The target is a bacterial ubiquitin-like domain-containing protein.

Target sequence: MPEVNIIIRTADQTRKAEVALDTDNTGSDVIQASVDNWSLPTDTDYSLVNTATGKTLPPNSTLGEYGVKDGDVLEVQPVLVAG

Starting nanobody: EVQLLESGGGEVQPGGSLRLSCAASGFTFSSYHVSWYRQAPGKQREWVSTILLGVFKYYAESVKGRFTISRDNAKNTLYLQMSSLRAEDTAVYYCAKLAYPRDEYFRDEEAYDYWGQGTLVTVKP

Backbone model:
């Protein structure tokens, strides 16, 4: 399975880790792992954003389909619900 | 009773490949970070790789790009796919379970409460 080495961080940047991931992992897999491993609030929805491009990784797409590359910085951002 | 059973070791030539397995029982496998360690003759046991809950993976620098850790939670099994093997990879390989499910000190051997018996990998000179 091809792997990619990336940096995952929280939006406030208090948590950051360099990790390896399978390119078959999805955006939702990465978000869930971040929530679990950093004990992020579970009453909030999150999105995963590639900080170099500003684009959101769709939760159902794989990292490979999105084109995540080694060294990319992905940020877990709380989703603001429009009123 | 917690049990960890490694298998898949053997002799290979330099540049060869092996896949190690660790069958786990007696605990909720999917709730724990799990790791491979190795011990070469006459050396201290050293951390090789950890797979966290979910999908995050970490590797010792000496094995990055050559080894791939994976897990199958449905089968309670941890794997290590080794490629581009070198003589210095010769060691007994152990799988290990952290004492606490989300312990951040997974590179610290003292954080682990259960170990397998090990499987020998020999890379011929």
């Amino acid at each position: 399975m091809p792997e990619v080495n990336i940096i995952i961080r929280t939006a406030d940047q208090t948590r950051k880790a360099e990790v390896a991931l399978d390119t078959d992992n999805t955006g939702s897999d990465v978000i869930q792992a971040s929530v679990d491993n950093w004990s992020l609030p579970t009453d909030t929805d999150y999105s995963l954003v590639n900080t170099a491009t500003g684009k959101t990784l769709p939760p159902n797409s794989t990292l490979g389909e999105y084109g995540v590359k080694d060294g990319d910085v992905l940020e877990v951002q709380p989703v603001l619900v429009a009123g | 009773e917690v049990q960890l059973l490694e298998s898949g070791g053997g002799e290979v030539q330099p540049g060869g490949s092996l896949r190690l397995s660790c069958a786990a029982s007696g605990f909720t496998f999917s709730s724990y970070h799990v790791s491979w360690y190795r011990q070469a003759p006459g050396k201290q046991r050293e951390w090789v790789s950890t797979i966290l809950l979910g999908v995050f993976k970490y590797y010792a620098e000496s094995v990055k790009g050559r080894f791939t850790i994976s897990r199958d939670n449905a089968k309670n099994t941890l794997y290590l796919q080794m490629s581009s093997l070198r003589a210095e990879d010769t060691a007994v390989y152990y799988c290990a379970k952290l004492a606490y499910p989300r312990d951040e000190y997974f590179r610290d051997e003292e954080a682990y409460d259960y170990w397998g018996q090990g499987t020998l990998v020999t890379v011929k000179p």

All structures and binding changes described here are computed predictions, not laboratory measurements.

## Positions 52 and 102

Does L52A+R102Y weaken or strengthen the binder's predicted grip on the target? It strengthens it.

In the binder's CDR2 loop, Leu52 rests against target Asn37, which the smaller alanine only grazes. In CDR3, Arg102 gives up a hydrogen bond to the backbone of target Asp36, and tyrosine finds no lasting partner. These losses do not explain the gain, though less bulk at 52 may help CDR2 settle. This variant becomes the parent, the best design so far and the basis for further replacements.

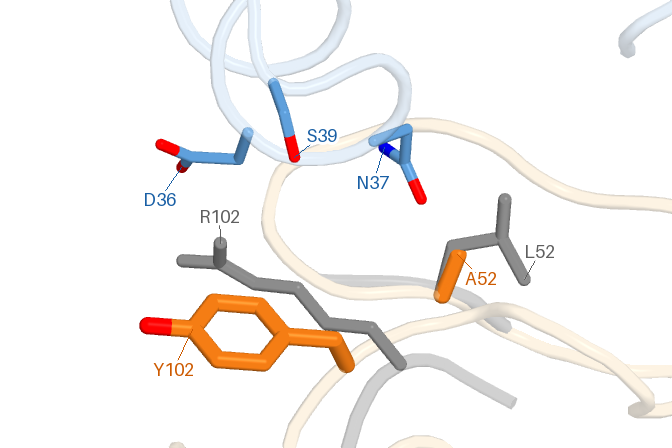
L52A+R102Y near target Asp36, Asn37 and Ser39, with old side chains in gray, new ones in orange and target residues in blue. Dashes in these pictures mark polar contacts in a single prediction; the discussion ignores those that don't recur across predictions.

## Positions 58 and 59

Does Y58W+Y59G leave predicted binding unchanged? No, it drops sharply, and the parent stays.

Tryptophan at binder position 58 keeps the contact with target Val19 and adds a hydrogen bond to the backbone of target Glu18. Glycine, however, loses Tyr59's hydrogen bond to target Glu3 and its packing against target Glu3 and Ala20. Removing that ring, and perhaps loosening the backbone, is the likelier cause.

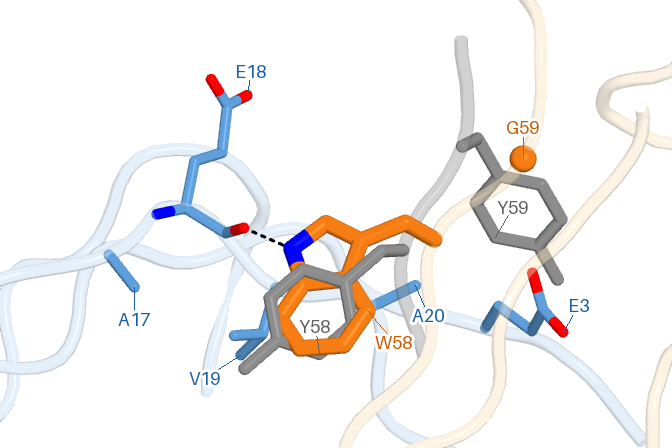
Y58W+Y59G beside target Glu3, Glu18, Val19 and Ala20.

## Positions 54 and 56

Is G54V+F56I predicted to bind worse than the parent? Yes, far worse.

The parent's Phe56 sits in a largely hydrophobic patch formed by target Ile8, Val19, Leu21, Ala33, Ser34 and Asn37, while its Gly54 just brushes target Ala33. The variant cannot be placed reliably on the target. Branched isoleucine may fit poorly where a flat ring lies, and valine may strain a turn that glycine accommodates.

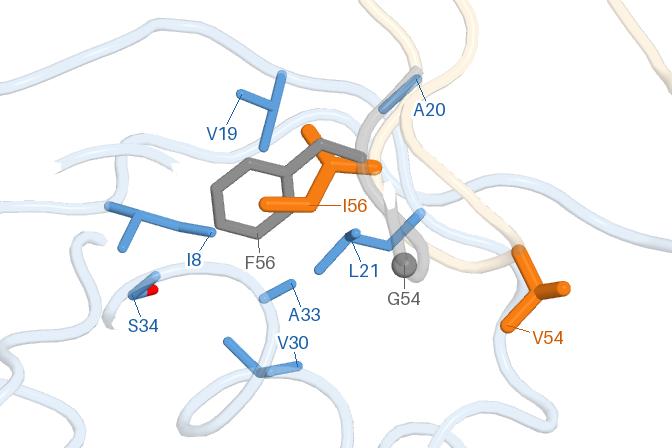
G54V+F56I among target Ile8, Val19, Leu21, Ala33 and Ser34.

## Positions 54 and 56 again

In what direction, if any, does G54V+F56M move modelled binding? Steeply downward.

The binder's Met56 still reaches target Ile8, Val19, Ala33 and Ser34, but lacks phenylalanine's contacts with target Leu21 and Asn37. Its Val54 holds no contact, although its Tyr102 now meets target Asp36. A flexible chain probably fills the patch less well than a ring, but G54V, shared with the previous variant, could also account for both losses.

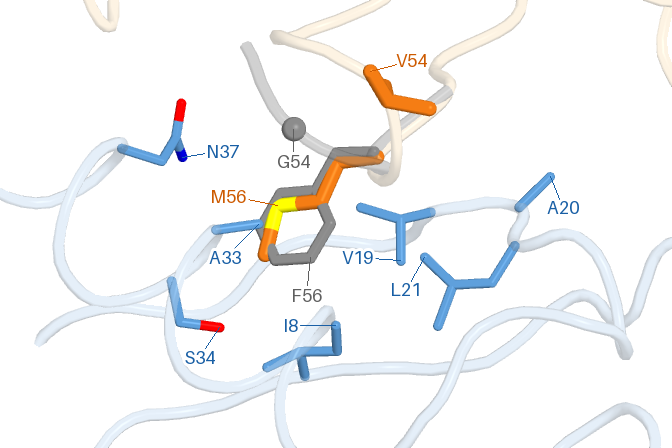
G54V+F56M with target Ile8, Val19, Leu21, Ala33 and Asn37.

## Positions 102 and 111

Is Y102R+A111L expected to loosen or tighten the binder's hold? To tighten it.

Where tyrosine has no stable partner, the restored binder Arg102 hydrogen-bonds to target Ser39, and binder Leu53 gains packing against target Asn37. A long hydrogen-bond donor plausibly suits this polar stretch. Neither alanine nor leucine at 111 keeps contact with the target, but an indirect effect on CDR3 shape is possible, so the credit cannot be assigned. Both replacements are carried forward, joining L52A in the parent.

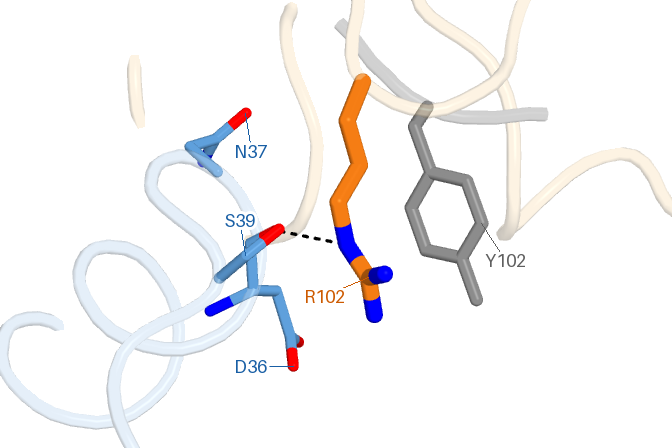
Y102R beside target Asp36, Asn37 and Ser39.

## Positions 33 and 58

Does computed binding stay the same with H33F+Y58H? No, it goes up.

The binder's His58 preserves tyrosine's contact with target Val19 and adds a hydrogen bond to the backbone of target Glu18, which may secure CDR2 along that strand. In CDR1, phenylalanine at 33 only skims target Asn37, as histidine does. Elsewhere, binder Phe56 picks up contact with target Asn37, while binder Glu104 loses its salt bridge to target Arg15. Either replacement could be responsible for the gain, and both enter the parent.

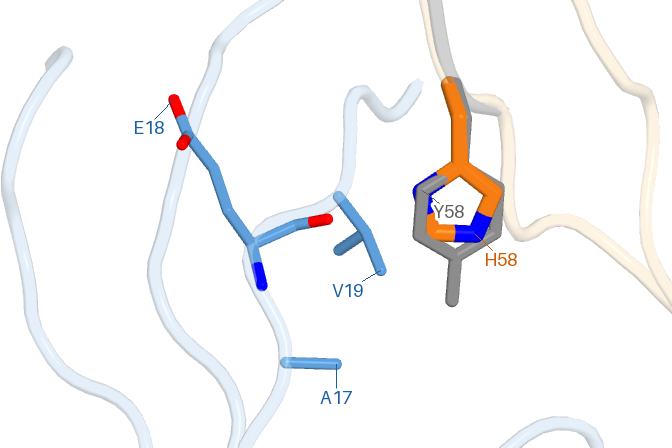
Y58H alongside target Ala17, Glu18 and Val19.

## Positions 52 and 56

Is A52L+F56H a poorer predicted binder than the parent? Yes, much poorer, so the parent is kept.

No dependable bound arrangement emerges. Histidine is aromatic, but smaller and more polar than the binder's Phe56, and probably ill suited to target Ile8, Val19 and Leu21. Leucine also returns bulk to position 52, where alanine lies lightly against target Asn37.

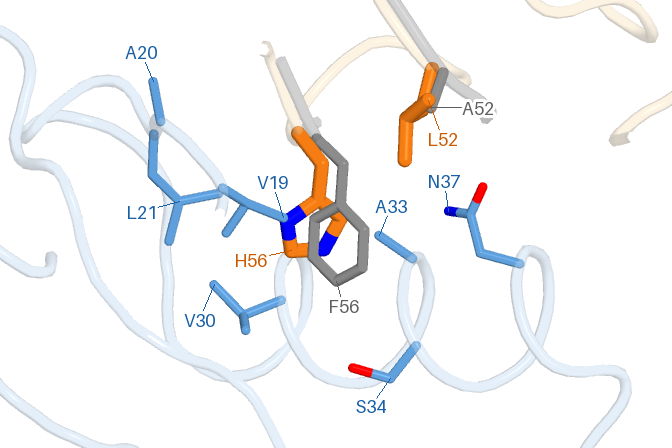
A52L+F56H laid onto the parent's pose, near target Val19, Leu21, Ala33 and Asn37.

## Positions 52 and 111

Which way, if at all, does A52G+L111A shift predicted binding? Downward.

Glycine at binder position 52 loses alanine's faint contact with target Asn37, and neighboring Leu53 stops packing against that same residue. Position 111 has no persistent target contact before or after. Glycine may make CDR2 too mobile, or Leu111 may support the binder internally; this pair cannot separate the two.

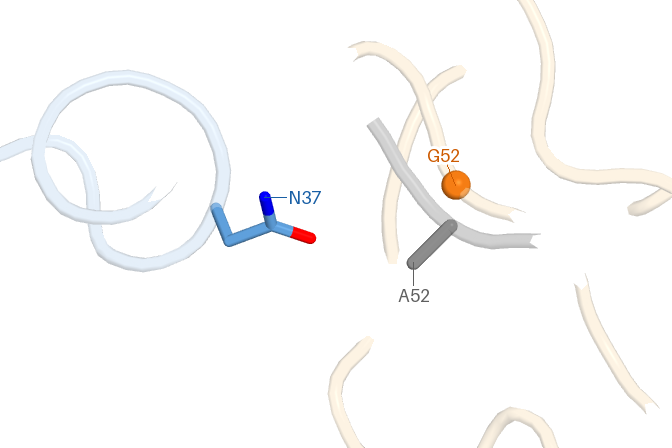
A52G next to target Asn37.

## Positions 52 and 56 again

Does A52S+F56L strengthen or weaken the modelled grip? It weakens it greatly.

Leucine at binder position 56 retains target Val19, Leu21 and Ala33, but misses Ile8, Ser34 and Asn37 in the same patch. Serine at 52, like alanine, hardly meets target Asn37. Binder Leu53 loses its packing against target Asp36 and Asn37 and its backbone hydrogen bond to the latter, while binder Glu104 regains its salt bridge to target Arg15. Hydrophobicity alone seems insufficient at 56, though serine may share the blame.

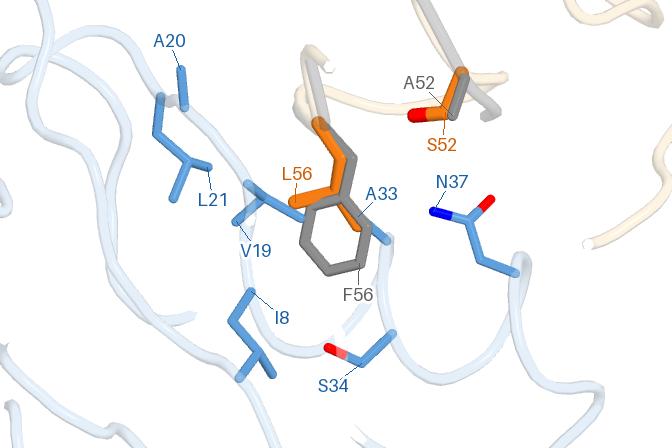
A52S+F56L among target Ile8, Val19, Leu21, Ser34 and Asn37.

## Positions 52 and 55

Does A52G+V55I leave expected binding where it is? No, it falls a long way.

The binder's Val55 lies against target Leu21, Asn25 and Asp29, and isoleucine extends that reach to Val30 and Ala33 on the target helix. Meanwhile, binder Gly52 loses the light touch on target Asn37, and binder Arg102 loses its hydrogen bond to target Ser39. More contact need not mean a better fit: the larger side chain may crowd the helix, adding to any cost of glycine.

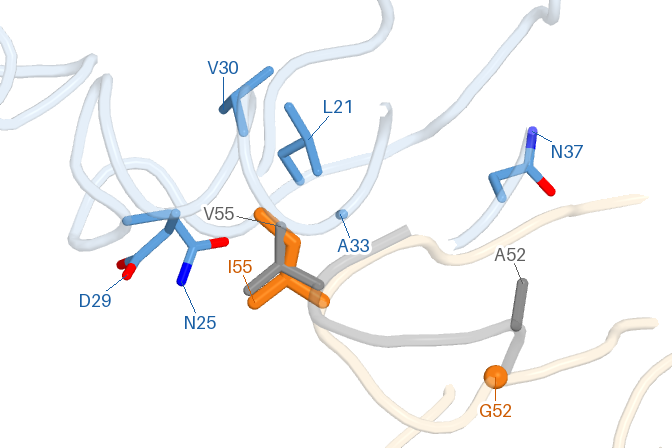
A52G+V55I with target Leu21, Asn25, Asp29, Val30, Ala33 and Asn37.

## Positions 55 and 56

Does V55Y+F56Y bind worse than the parent in the prediction? Yes, by a wide margin.

In the parent, Val55 and Phe56 both lean on target Leu21 and cover adjoining surfaces. The variant has no trustworthy placement, so its contacts are unknown. A much larger side chain at 55 and an added hydroxyl at 56 plausibly overfill this closely fitted region.

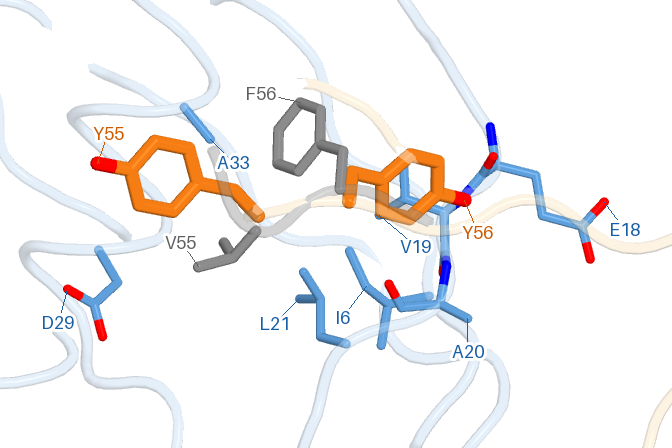
V55Y+F56Y superimposed on the parent's pose, near target Val19, Leu21, Asp29 and Ala33.

## Positions 59 and 102

In what direction, if any, does Y59S+R102L take computed binding? Downward.

Serine at binder position 59 loses tyrosine's contacts with target Glu3 and Ala20, presumably because its hydroxyl sits on too short a stem. The parent's Arg102 hydrogen-bonds to target Ser39 and the backbone of target Asp36, and lies against target Asn37. Leucine's side chain cannot donate such bonds and only grazes target Asp36 and Asn37. Either loss could contribute.

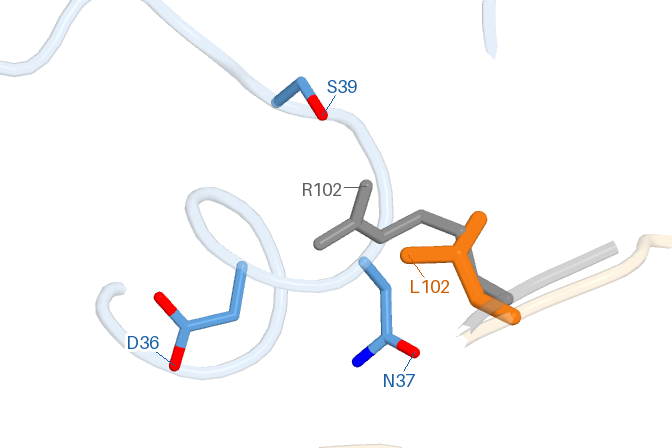
R102L beside target Asp36, Asn37 and Ser39.

## Positions 56 and 59

Is F56L+Y59R predicted to weaken or strengthen the hold on the target? To weaken it severely.

The binder's Leu56 keeps target Val19, Ala33 and Asn37 but gives up target Ile8, Leu21 and Ser34. Its Arg59 trades tyrosine's contacts for a salt bridge to target Glu3 and a hydrogen bond to target Asn5. Binder Thr68 also meets target Glu3, while binder His58 slips off target Val19. The new polar links apparently cannot make up for the lost packing.

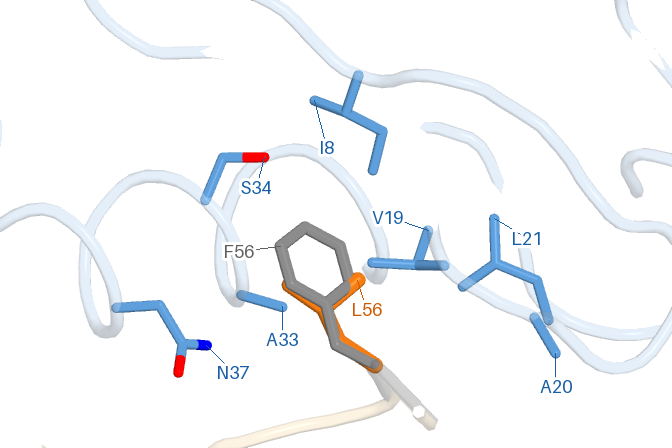
F56L among target Ile8, Val19, Leu21, Ala33 and Asn37.

## Positions 56 and 59 again

Is modelled binding unaffected by F56Y+Y59R? No, it goes down.

The binder's Tyr56 keeps most of phenylalanine's contacts and hydrogen-bonds to target Ser34, but loses target Leu21. Its Arg59 forms a salt bridge with target Glu3 and retains contact with target Ala20. Binder Val55 gains target Val30, while binder Lys64 loses a salt bridge to target Glu18. This variant differs from the previous one only at 56 and suffers less, suggesting that a ring suits the patch better than leucine does.

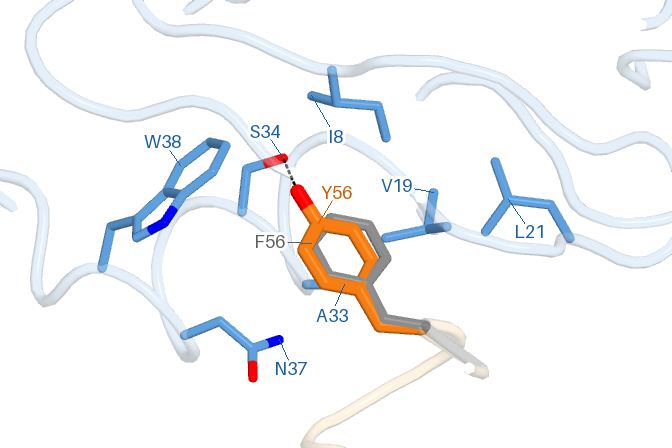
F56Y with target Ile8, Val19, Leu21, Ser34 and Asn37.

## Positions 52 and 58

Is A52G+H58Y expected to bind less well than the parent? Yes, less well.

Tyrosine at binder position 58 still touches target Val19 but lacks histidine's hydrogen bond to the backbone of target Glu18. Binder Gly52, like alanine, scarcely reaches target Asn37, which binder Phe33 now contacts more fully. The result fits a useful role for the His58 bond, although A52G also appears in other variants that fall behind.

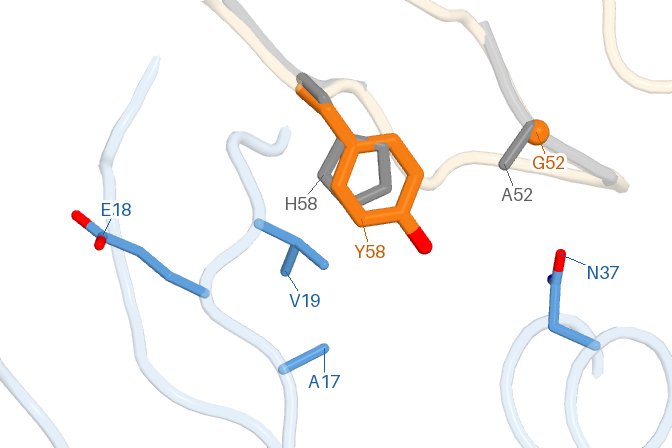
A52G+H58Y near target Glu18, Val19 and Asn37.

## Positions 56 and 57

Where, if anywhere, does F56I+K57W move predicted binding? Far downward.

The parent's Lys57 forms salt bridges with target Glu3 and Asp22, rests against target Ala20 and pairs with it backbone to backbone. Tryptophan removes the charge and adds bulk, while isoleucine takes the neighboring ring out of the hydrophobic patch. The variant yields no reliable complex, and either change might be enough to cause that.

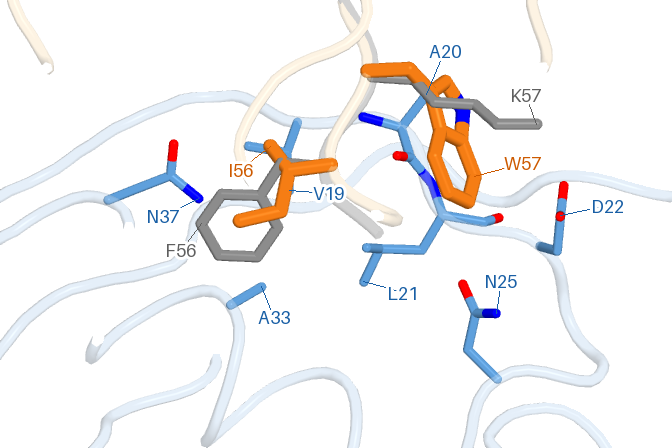
F56I+K57W laid onto the parent's pose, beside target Val19, Ala20, Leu21 and Asp22.

## Positions 52 and 57

Does A52S+K57E tighten or loosen the computed grip? It loosens it drastically.

The binder's position on the target becomes uncertain. Glutamate puts a negative charge where the parent's Lys57 pairs with target Glu3 and Asp22, so repulsion is a natural explanation. Serine at 52, where alanine brushes target Asn37, is chemically the milder change, but its effect is not isolated.

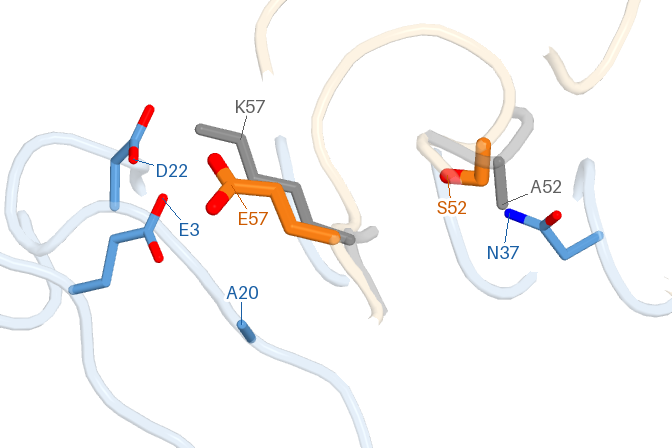
A52S+K57E superimposed on the parent's pose, with target Glu3, Ala20, Asp22 and Asn37.

## Positions 33 and 59

Does F33V+Y59R leave predicted binding as it is? No, it declines steeply.

Valine at binder position 33 loses phenylalanine's marginal contact with target Asn37, and binder Arg102 no longer packs there either. In place of tyrosine, binder Arg59 makes a salt bridge to target Glu3, hydrogen-bonds to target Asn5 and still touches target Ala20. Binder Glu104 also pairs with target Arg15. These contacts do not readily explain so large a drop; the binder's Phe33 may brace the surrounding loops.

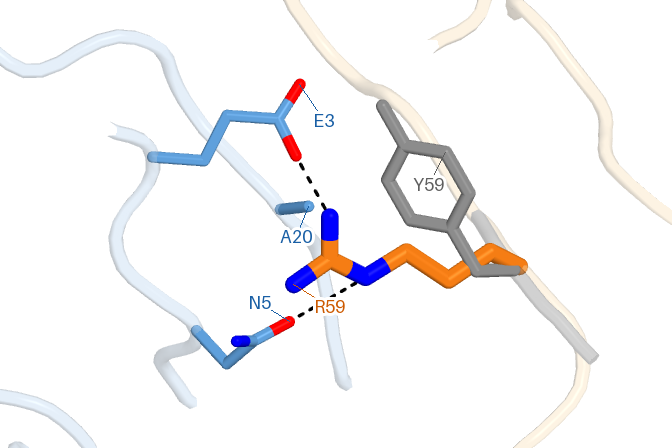
Y59R beside target Glu3, Asn5 and Ala20.

## Positions 55 and 56 again

Is V55H+F56V worse than the parent in modelled binding? Yes, very much so.

No convincing bound structure is found. Histidine brings a larger, polar ring to where the binder's Val55 meets target Leu21, Asn25 and Asp29. Valine at 56 is probably too short to span the target's strands and helix as phenylalanine does. Neither replacement is kept.

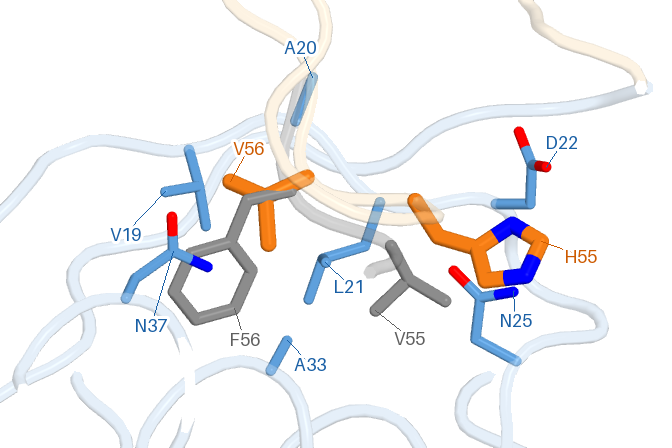
V55H+F56V laid onto the parent's pose, near target Val19, Leu21, Asn25 and Ala33.

## What the target wants

The best design overall is the parent formed by H33F+Y58H. It carries H33F+L52A+Y58H+A111L relative to the starting nanobody and is predicted to bind far better.

Final sequence: EVQLLESGGGEVQPGGSLRLSCAASGFTFSSYFVSWYRQAPGKQREWVSTIALGVFKHYAESVKGRFTISRDNAKNTLYLQMSSLRAEDTAVYYCAKLAYPRDEYFRDEELYDYWGQGTLVTVKP

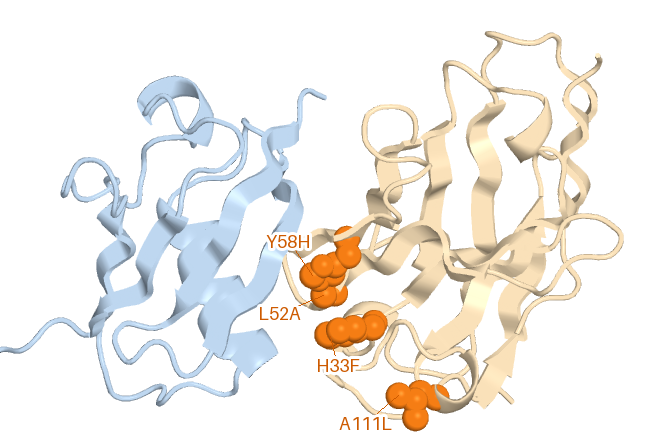
The final complex, with the target in pale blue, the binder in pale orange and the side chains that differ from the start as orange spheres.

The predictions favor an interface carried by the binder's CDR2. Phe56 fills the hydrophobic patch between the target's strands and helix, with compact Val55 beside it. Positively charged Lys57 pairs with target Glu3 and Asp22, His58 bonds to the backbone of target Glu18, and Tyr59 offers a ring and hydroxyl to target Glu3 and packing to target Ala20. Around this core, the binder's Leu53 and Arg102 engage target Asp36 and Asn37, with the arginine also reaching target Ser39, and framework Lys64 pairs with target Glu18.

Binder positions with little or no target contact may matter too: the favored combination has Phe33, Ala52, Gly54 and Leu111. Because replacements come in pairs, these individual preferences are inferences. The predictions argue against smaller or more polar side chains at 56, extra bulk at 54 or 55, loss of the positive charge at 57, glycine at 52, and giving up Tyr59, even for a new salt bridge.